Client: My target is an acyl-CoA synthetase from Vibrio, possibly a single domain of it: MKKVILLASLVMSASVFASTNTMTSHTSVYTDAYASKQQAYDAAFNLMDEMKAMNSAELKTALPIHENNVITPSVKIEDMSVSIDEFARSPGNIEYKAVLDVGYQYKFRESGNS

My starting antibody Fv, numbered sequentially along each chain, is: VH: QVQLQQSGPRLVRPSQTLSLTCAISGDSISSFLKLSNWIRQSPSRGLEWLGYTLYLRGFVNDYAVSVKSRITVNPDTSRNQFTLQLNSVTPEDTALYYCARQTLSGKNQYWGQGTLVTVSS VL: QSALTQPASVSGSPGQSITISCTGTSSDVGDYRFVSWYQQHPDKAPKVLLYYRFKRPSGVSSRFSGSKSGNTASLTISGLQAEDQADYHCSSLAENGQRVFGGGTKLTVL

The predicted pose of the binder on its target:
Amino acid sequence: MKKVILLASLVMSASVFASTNTMTSHTSVYTDAYASKQQAYDAAFNLMDEMKAMNSAELKTALPIHENNVITPSVKIEDMSVSIDEFARSPGNIEYKAVLDVGYQYKFRESGNS
Amino acid sequence: QVQLQQSGPRLVRPSQTLSLTCAISGDSISSFLKLSNWIRQSPSRGLEWLGYTLYLRGFVNDYAVSVKSRITVNPDTSRNQFTLQLNSVTPEDTALYYCARQTLSGKNQYWGQGTLVTVSS
Amino acid sequence: QSALTQPASVSGSPGQSITISCTGTSSDVGDYRFVSWYQQHPDKAPKVLLYYRFKRPSGVSSRFSGSKSGNTASLTISGLQAEDQADYHCSSLAENGQRVFGGGTKLTVL
């Protein structure tokens, strides 16, 4: 499922420097499928701990970011939540996959288009 | 069951390149947030992290400042392994070399058996 | 490159509690993102005791615990046992992305 991406408007300033814009976005990170909900939740919260362990440079690489002139120290996670998808590939075989929704923010410079 | 199997030469001459391989079974080199590390141990310096390859949206490498000019860590997805190349070795590179995998937080750690490499003429 | 400072050796009697310190500098490791602790018996690879914010892997005794104050992390071993005699290493992921180890501490059980 495609996440809604909010793009910050380009803001032009009177300074001699390029304007700084803020992007707020979300992405989904999925766990493997498990036979029980508890296993799926446990996997998702372990993944949440891994995401919290990242610094800004790692986050910039791990998260979908489409702009070129990103201010690396500005990349941060704003929130995370876990939900469970229940599904079956054949009758009687219920599986569970957790979905970690990651809300994040970063700043970038609009430059190079003179 | 995740296992790491090391291979490579045990004797290397000064000025040559030290090359070691770590083969992974029971997990993928391309697992999200997995670090594939090279670490060495010697009596004089203790444990010393050398570098890693980290899988995020692709592979990202980082290396210890002390060896950064001489080191490369290469993931190989087709063989499910990663390699260490350390150029221009000296006797001070004599050490017990380990490969190790973990998540970024340090969970789920697996270590290879170790390879004692001697650098001498 | 910065190192984490550990005492060279510590000792204790069976049943006692001991603490091993691990001190970094603020300039190189700043506020630690997290500190890991390893136990290493002779001729074996290190085994992780604590990771992240002092979590224990499955199978590691609750006698091992960790804490941090300022730039010093501590490993506490309660109810000391003969099998705890080993080398102990701390490790940190610094803000600059460097992973560092302490010099190691030899624990002797008397």
């Amino acid at each position: 499922m495609k996440k809604v991406i909010l793009l910050a408007s380009l803001v032009m300033s009177a300074s001699v420097f390029a304007s700084t814009n803020t992007m707020t976005s979300h992405t989904s990170v999925y766990t493997d499928a498990y036979a029980s909900k508890q296993q799926a939740y446990d996997a998702a919260f372990n993944l949440m701990d891994e995401m919290k362990a990242m610094n800004s440079a790692e986050l910039k690489t791990a998260l979908p970011i489409h702009e070129n002139n990103v201010i690396t120290p500005s990349v941060k996670i704003e929130d995370m939540s876990v939900s469970i998808d229940e599904f079956a590939r054949s009758p009687g075989n219920i599986e569970y996959k957790a979905v970690l929704d990651v809300g994040y923010q970063y700043k970038f410079r609009e430059s190079g288009n003179s | 069951q995740v296992q790491l199997q090391q291979s490579g030469p045990r004797l290397v001459r000064p000025s040559q390149t030290l090359s070691l391989t770590c083969a992974i079974s029971g997990d993928s080199i391309s697992s999200f947030l997995k670090l594939s590390n090279w670490i060495r141990q010697s009596p004089s310096r203790g444990l010393e992290w050398l570098g890693y390859t980290l899988y995020l949206r692709g592979f990202v490498n980082d290396y210890a400042v002390s060896v950064k000019s001489r080191i490369t860590v290469n993931p190989d997805t087709s063989r499910n392994q990663f390699t260490l190349q350390l150029n221009s070795v000296t006797p001070e590179d004599t050490a017990l070399y380990y490969c190790a995998r973990q998540t970024l937080s340090g969970k789920n750690q697996y270590w290879g058996q170790g390879t004692l490499v001697t650098v001498s003429s | 490159q910065s190192a984490l400072t550990q005492p060279a050796s510590v000792s204790g009697s069976p049943g006692q509690s001991i603490t091993i310190s691990c001190t970094g500098t603020s300039s190189d490791v700043g506020d630690y993102r997290f500190v890991s602790w390893y136990q290493q018996h002779p001729d074996k690879a290190p085994k992780v005791l604590l990771y992240y914010r002092f979590k224990r892997p499955s199978g590691v005794s609750s006698r091992f615990s960790g804490s941090k104050s300022g730039n010093t992390a501590s490993l506490t071993i309660s109810g000391l046992q003969a099998e705890d005699q080993a080398d102990y290493h701390c490790s940190s992921l610094a803000e600059n992305g460097q992973r560092v180890f302490g010099g190691g501490t030899k624990l002797t059980v008397l």

How does it sit?

Consultant: The structures and outcomes I describe are a model's predictions, plausible but not confirmed by measurement. The Fv lies on a mostly helical patch. In CDR-H3, VH T103, L104 and S105 hydrogen-bond to target E50. In CDR-H1, VH F32 and L33 cover target L47, M51 and M54, while CDR-H2 reaches target T61, A62 and P64. VL R33 and K55 form salt bridges with target E58 and D49, respectively.

Client: What does VH R57->L + VH L104->Y + VH S105->K do?

Consultant: The modelled interface deteriorates sharply. In the parent, VH R57 rests on target A62 and P64, and the other two hold target E50. Larger side chains may crowd that site, but the variant cannot be placed reliably.

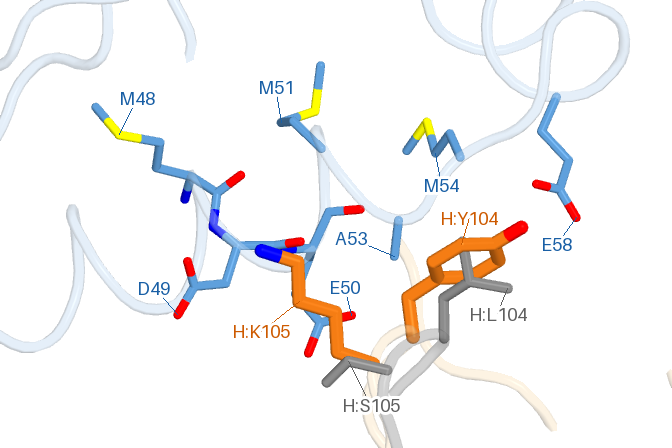
VH L104->Y + VH S105->K overlaid on the parent's pose near target E50 and M54, with old side chains gray, new ones orange and target residues blue. The close-ups each come from a single predicted structure, whose polar contacts are dashed; the text follows the consensus of the predictions, so the two can differ.

Client: And VH L56->N + VH V60->T + VH S105->N?

Consultant: The calculation strongly disfavors it. VH L56 lies against target T61 and A62, VH V60 grazes T61, and VH S105 bonds to target E50. No clear pose emerges; lost hydrophobic packing or a disturbed hydrogen bond could be responsible.

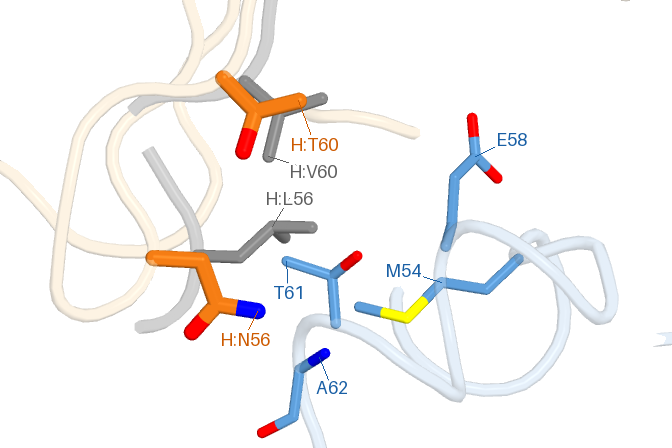
VH L56->N + VH V60->T on the parent's pose, beside target T61 and A62.

Client: What about VH F32->M alone?

Consultant: That is predicted to be very damaging. The parent's ring sits on target V29, L47 and M51. Methionine gives no dependable pose despite being hydrophobic, so this patch may prefer a broad, rigid side chain.

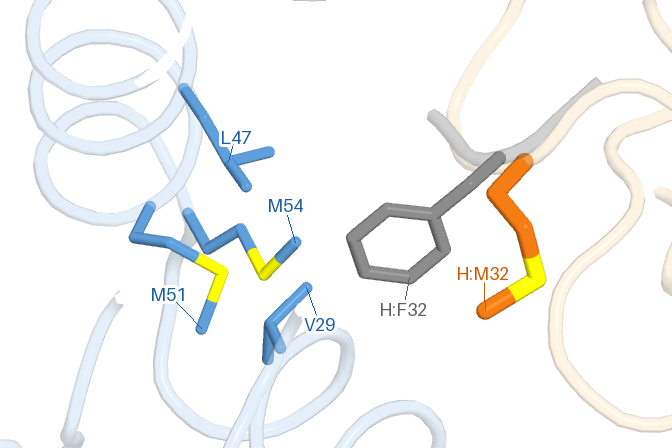
VH F32->M on the parent's pose, with target V29, L47 and M51.

Client: How does VH V60->L + VH L104->A + VH K107->G fare?

Consultant: It is heavily disfavored by the calculation. VH L104 contacts target A53, M54 and E58, and VH K107 hydrogen-bonds to target N46. Truncating both probably strips support from CDR-H3, although the new contacts are uncertain.

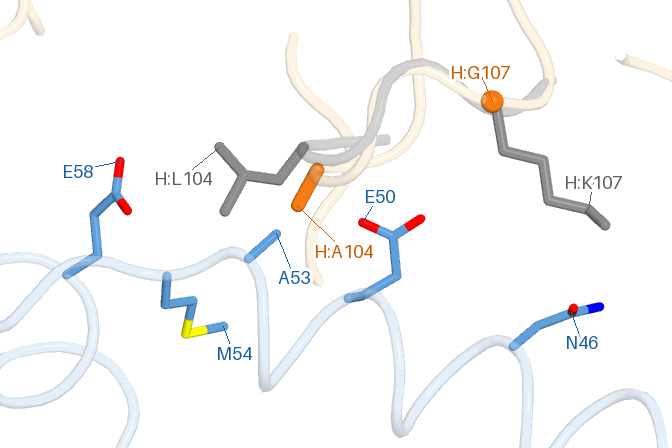
VH L104->A + VH K107->G on the parent's pose, near target N46, E50 and M54.

Client: In CDR-L1, what does VL R33->Y do?

Consultant: The modelled interface deteriorates. The arginine touches target N55 and pairs with E58. Tyrosine has no settled placement and cannot form that salt bridge, which may explain the loss.

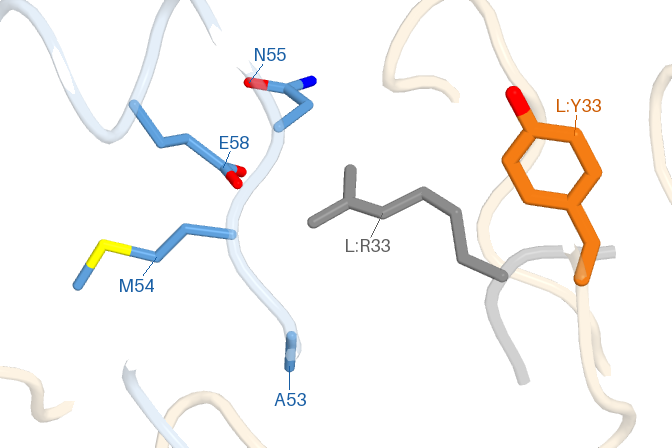
VL R33->Y on the parent's pose, beside target N55 and E58.

Client: And VH L33->V + VH Y52->R + VL R33->H?

Consultant: Together they are predicted to be severely damaging. VH L33 leans on target E50 and M54, and VH Y52 skims target E58. Histidine at VL 33 probably gives up the salt bridge, but with three mutations and no trustworthy pose, I cannot apportion blame.

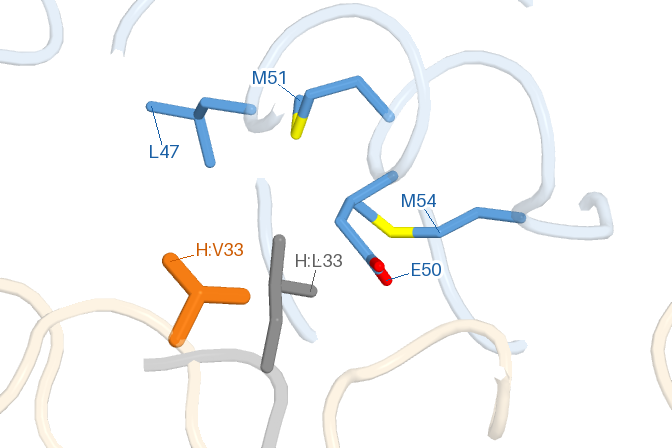
VH L33->V near target E50 and M54.

Client: What happens with VH Y52->F?

Consultant: The calculation disfavors it by a wide margin. Only a hydroxyl goes, from a residue scarcely touching target E58, yet the pose becomes uncertain. The contacts do not explain this.

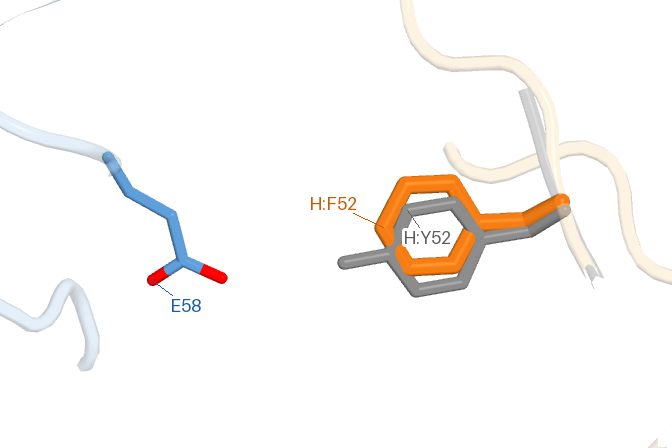
VH Y52->F on the parent's pose, with target E58.

Client: How about VH T103->N?

Consultant: The modelled interface deteriorates greatly. Threonine both presses against target E50 and hydrogen-bonds to it. Asparagine can donate hydrogen bonds too, but yields no reliable arrangement, suggesting that reach and shape matter here.

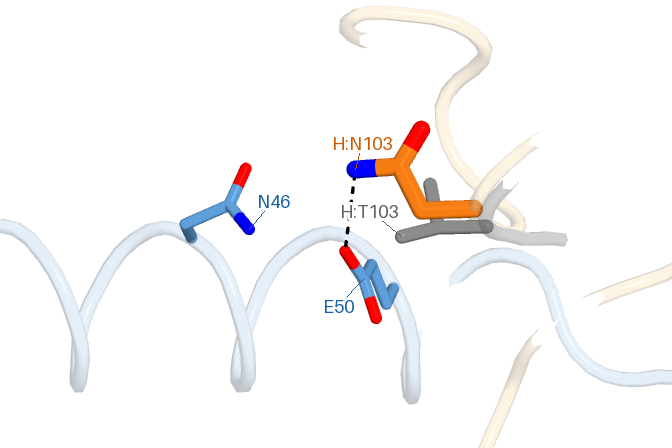
VH T103->N beside target N46 and E50.

Client: And VH L104->R?

Consultant: It is predicted to be damaging. Target E50 and E58 offer negative charge nearby, but no firm pose shows arginine using it. Leucine's nonpolar contact with target A53 and M54 probably suits the spot better.

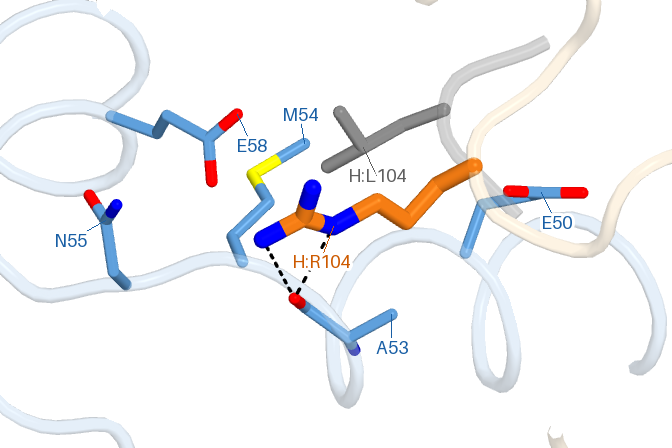
VH L104->R among target E50, A53, M54 and E58.

Client: What of VH R57->Y + VH S105->G + VL K55->Q?

Consultant: That variant is strongly disfavored by the calculation. Glycine lacks the hydroxyl that bonds to target E50, glutamine lacks the charge that pairs with target D49, and tyrosine may fit differently against target A62 and P64. Any could contribute, and the pose is unresolved.

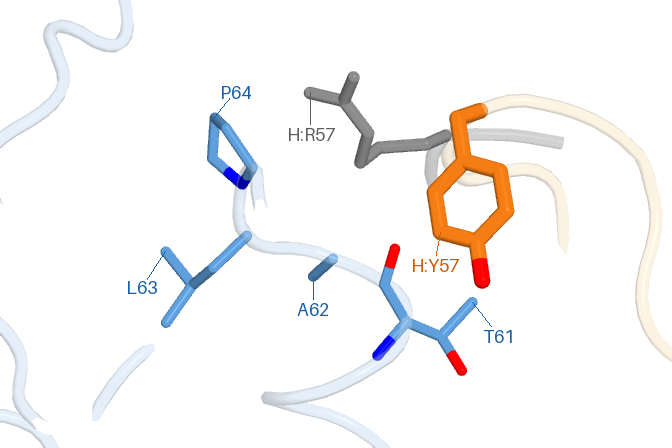
VH R57->Y on the parent's pose, near target A62 and P64.

Client: What does VH L33->V + VH K34->I + VL G30->K do?

Consultant: The modelled interface improves greatly, and this variant becomes the parent. VH V33 keeps contact with target E50 but leaves M54, which VH F32 now reaches. VL F34 gains target A53, while VH K107 loses its hydrogen bond to target N46.

Neither VH 34 nor VL 30 steadily touches the target before or after, so any effect is presumably indirect, perhaps through loop shape. The valine also appeared in a disfavored combination, and no mutation can be credited alone.

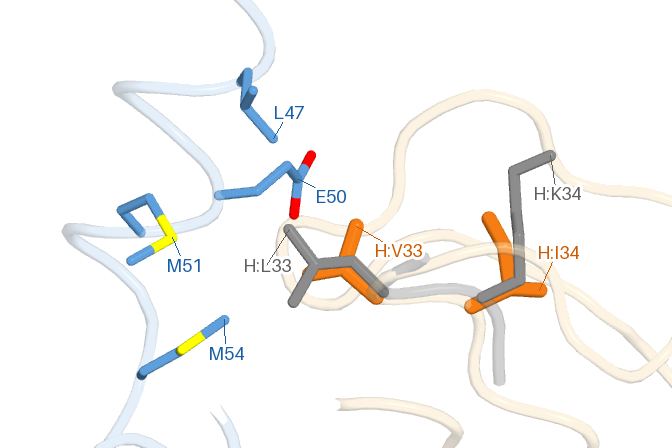
VH L33->V + VH K34->I near target E50, M51 and M54.

Client: And VH S105->T on that parent?

Consultant: It is predicted to be advantageous and is carried forward. Threonine keeps both the backbone and side-chain hydrogen bonds to target E50 and adds packing against D49 and E50. Its extra methyl group seems to fill space along the helix while the hydroxyl keeps its partner.

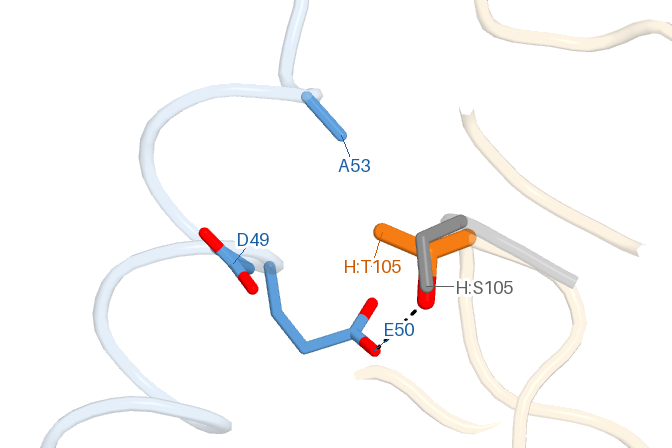
VH S105->T beside target D49 and E50.

Client: How does VH L104->A + VH G106->L + VL G97->S fare?

Consultant: The modelled interface deteriorates steeply. In this parent, VH L104 lies against target M54, while neither glycine makes steady contact. The variant has no convincing pose; it may lose packing, and replacing glycines may strain the loops.

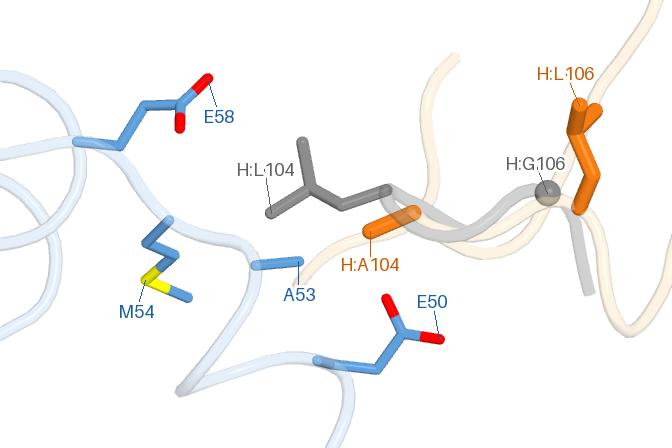
VH L104->A + VH G106->L on the parent's pose, near target E50 and M54.

Client: What about VH L104->A by itself?

Consultant: The calculation strongly disfavors it. Alanine keeps the backbone hydrogen bond to target E50 but loses M54. Elsewhere, VH F32 leaves target M51, VH K107 stops touching target N46, and VL R33 loses a hydrogen bond to the backbone of target K52.

New contacts, from VH V33 to target M54 and from VH Y52 and V60 to target E58, do not compensate. The leucine side chain apparently helps seat the surrounding loops.

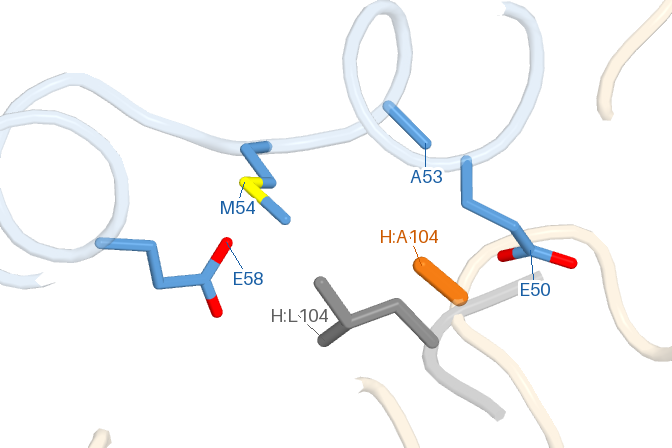
VH L104->A with target E50, M54 and E58.

Client: And VH T105->H?

Consultant: That is predicted to be highly damaging. Threonine fits against target D49 and E50 and offers a hydroxyl. Histidine cannot be positioned with confidence, and its ring is probably too bulky for that role.

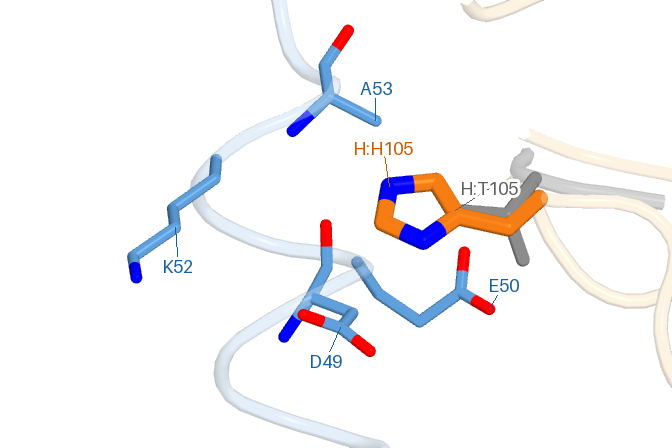
VH T105->H on the parent's pose, beside target D49 and E50.

Client: What happens with VH V33->H + VH R57->F + VL K55->L?

Consultant: The modelled interface deteriorates badly. VH V33 touches target E50, VH R57 runs along target T61 through P64, and VL K55 pairs with target D49. Leucine cannot keep that salt bridge and the rings may fit poorly, though the resulting geometry is unclear.

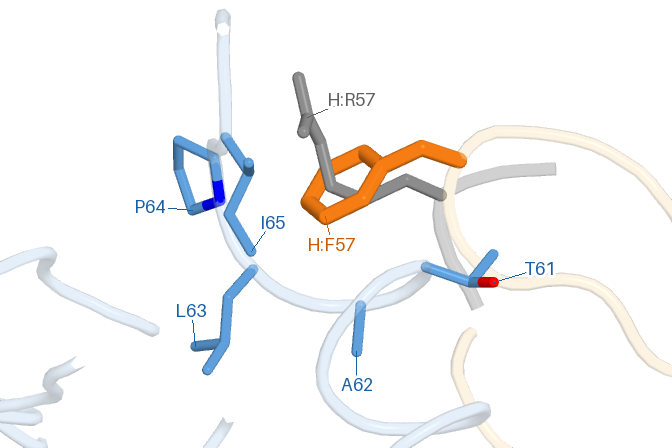
VH R57->F on the parent's pose, along target T61 through I65.

Client: And VH S30->D + VH L104->A + VH K107->G?

Consultant: It is heavily disfavored by the calculation. VH S30 has no steady contact, whereas VH L104 and K107 touch target M54 and N46, respectively. No clear pose results. VH L104->A was very costly alone and may be explanation enough.

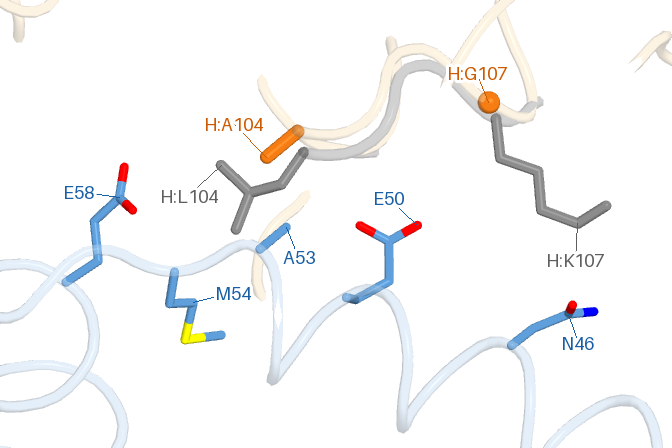
VH L104->A + VH K107->G on the parent's pose, with target N46 and M54.

Client: Which design comes out best overall?

Consultant: The one carrying VH L33->V + VH K34->I + VH S105->T + VL G30->K: VH: QVQLQQSGPRLVRPSQTLSLTCAISGDSISSFVILSNWIRQSPSRGLEWLGYTLYLRGFVNDYAVSVKSRITVNPDTSRNQFTLQLNSVTPEDTALYYCARQTLTGKNQYWGQGTLVTVSS VL: QSALTQPASVSGSPGQSITISCTGTSSDVKDYRFVSWYQQHPDKAPKVLLYYRFKRPSGVSSRFSGSKSGNTASLTISGLQAEDQADYHCSSLAENGQRVFGGGTKLTVL

The calculation favors it greatly over the start, with moderate confidence in its interface.

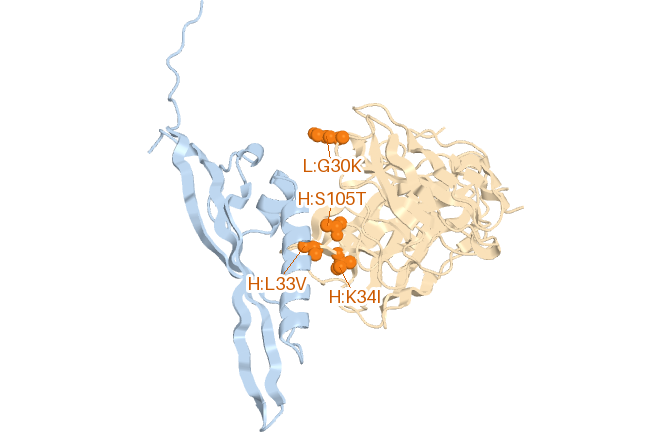
The final complex, target pale blue and binder pale orange, with side chains that differ from the start as orange spheres.

Client: So what does this target want from a binder?

Consultant: The predictions favor compact hydrogen-bond donors around target E50: threonines at VH 103 and 105, plus the backbone of VH 104 and 105. Beside these they favor hydrophobic cover, with leucine at VH 104 on target M54 and phenylalanine at VH 32 on target L47 and M51.

The best design also keeps VH L56 and R57 along target T61 to P64, and VL K55 paired with target D49, though these were never changed singly. Likewise, VH V33, VH I34 and VL K30 are supported only as a set.

The predictions argue against shrinking or charging VH 104, asparagine at VH 103, bulk beyond threonine at VH 105, and tyrosine in place of VL R33. Even conservative swaps deserve caution, since VH F32->M and VH Y52->F are both strongly disfavored.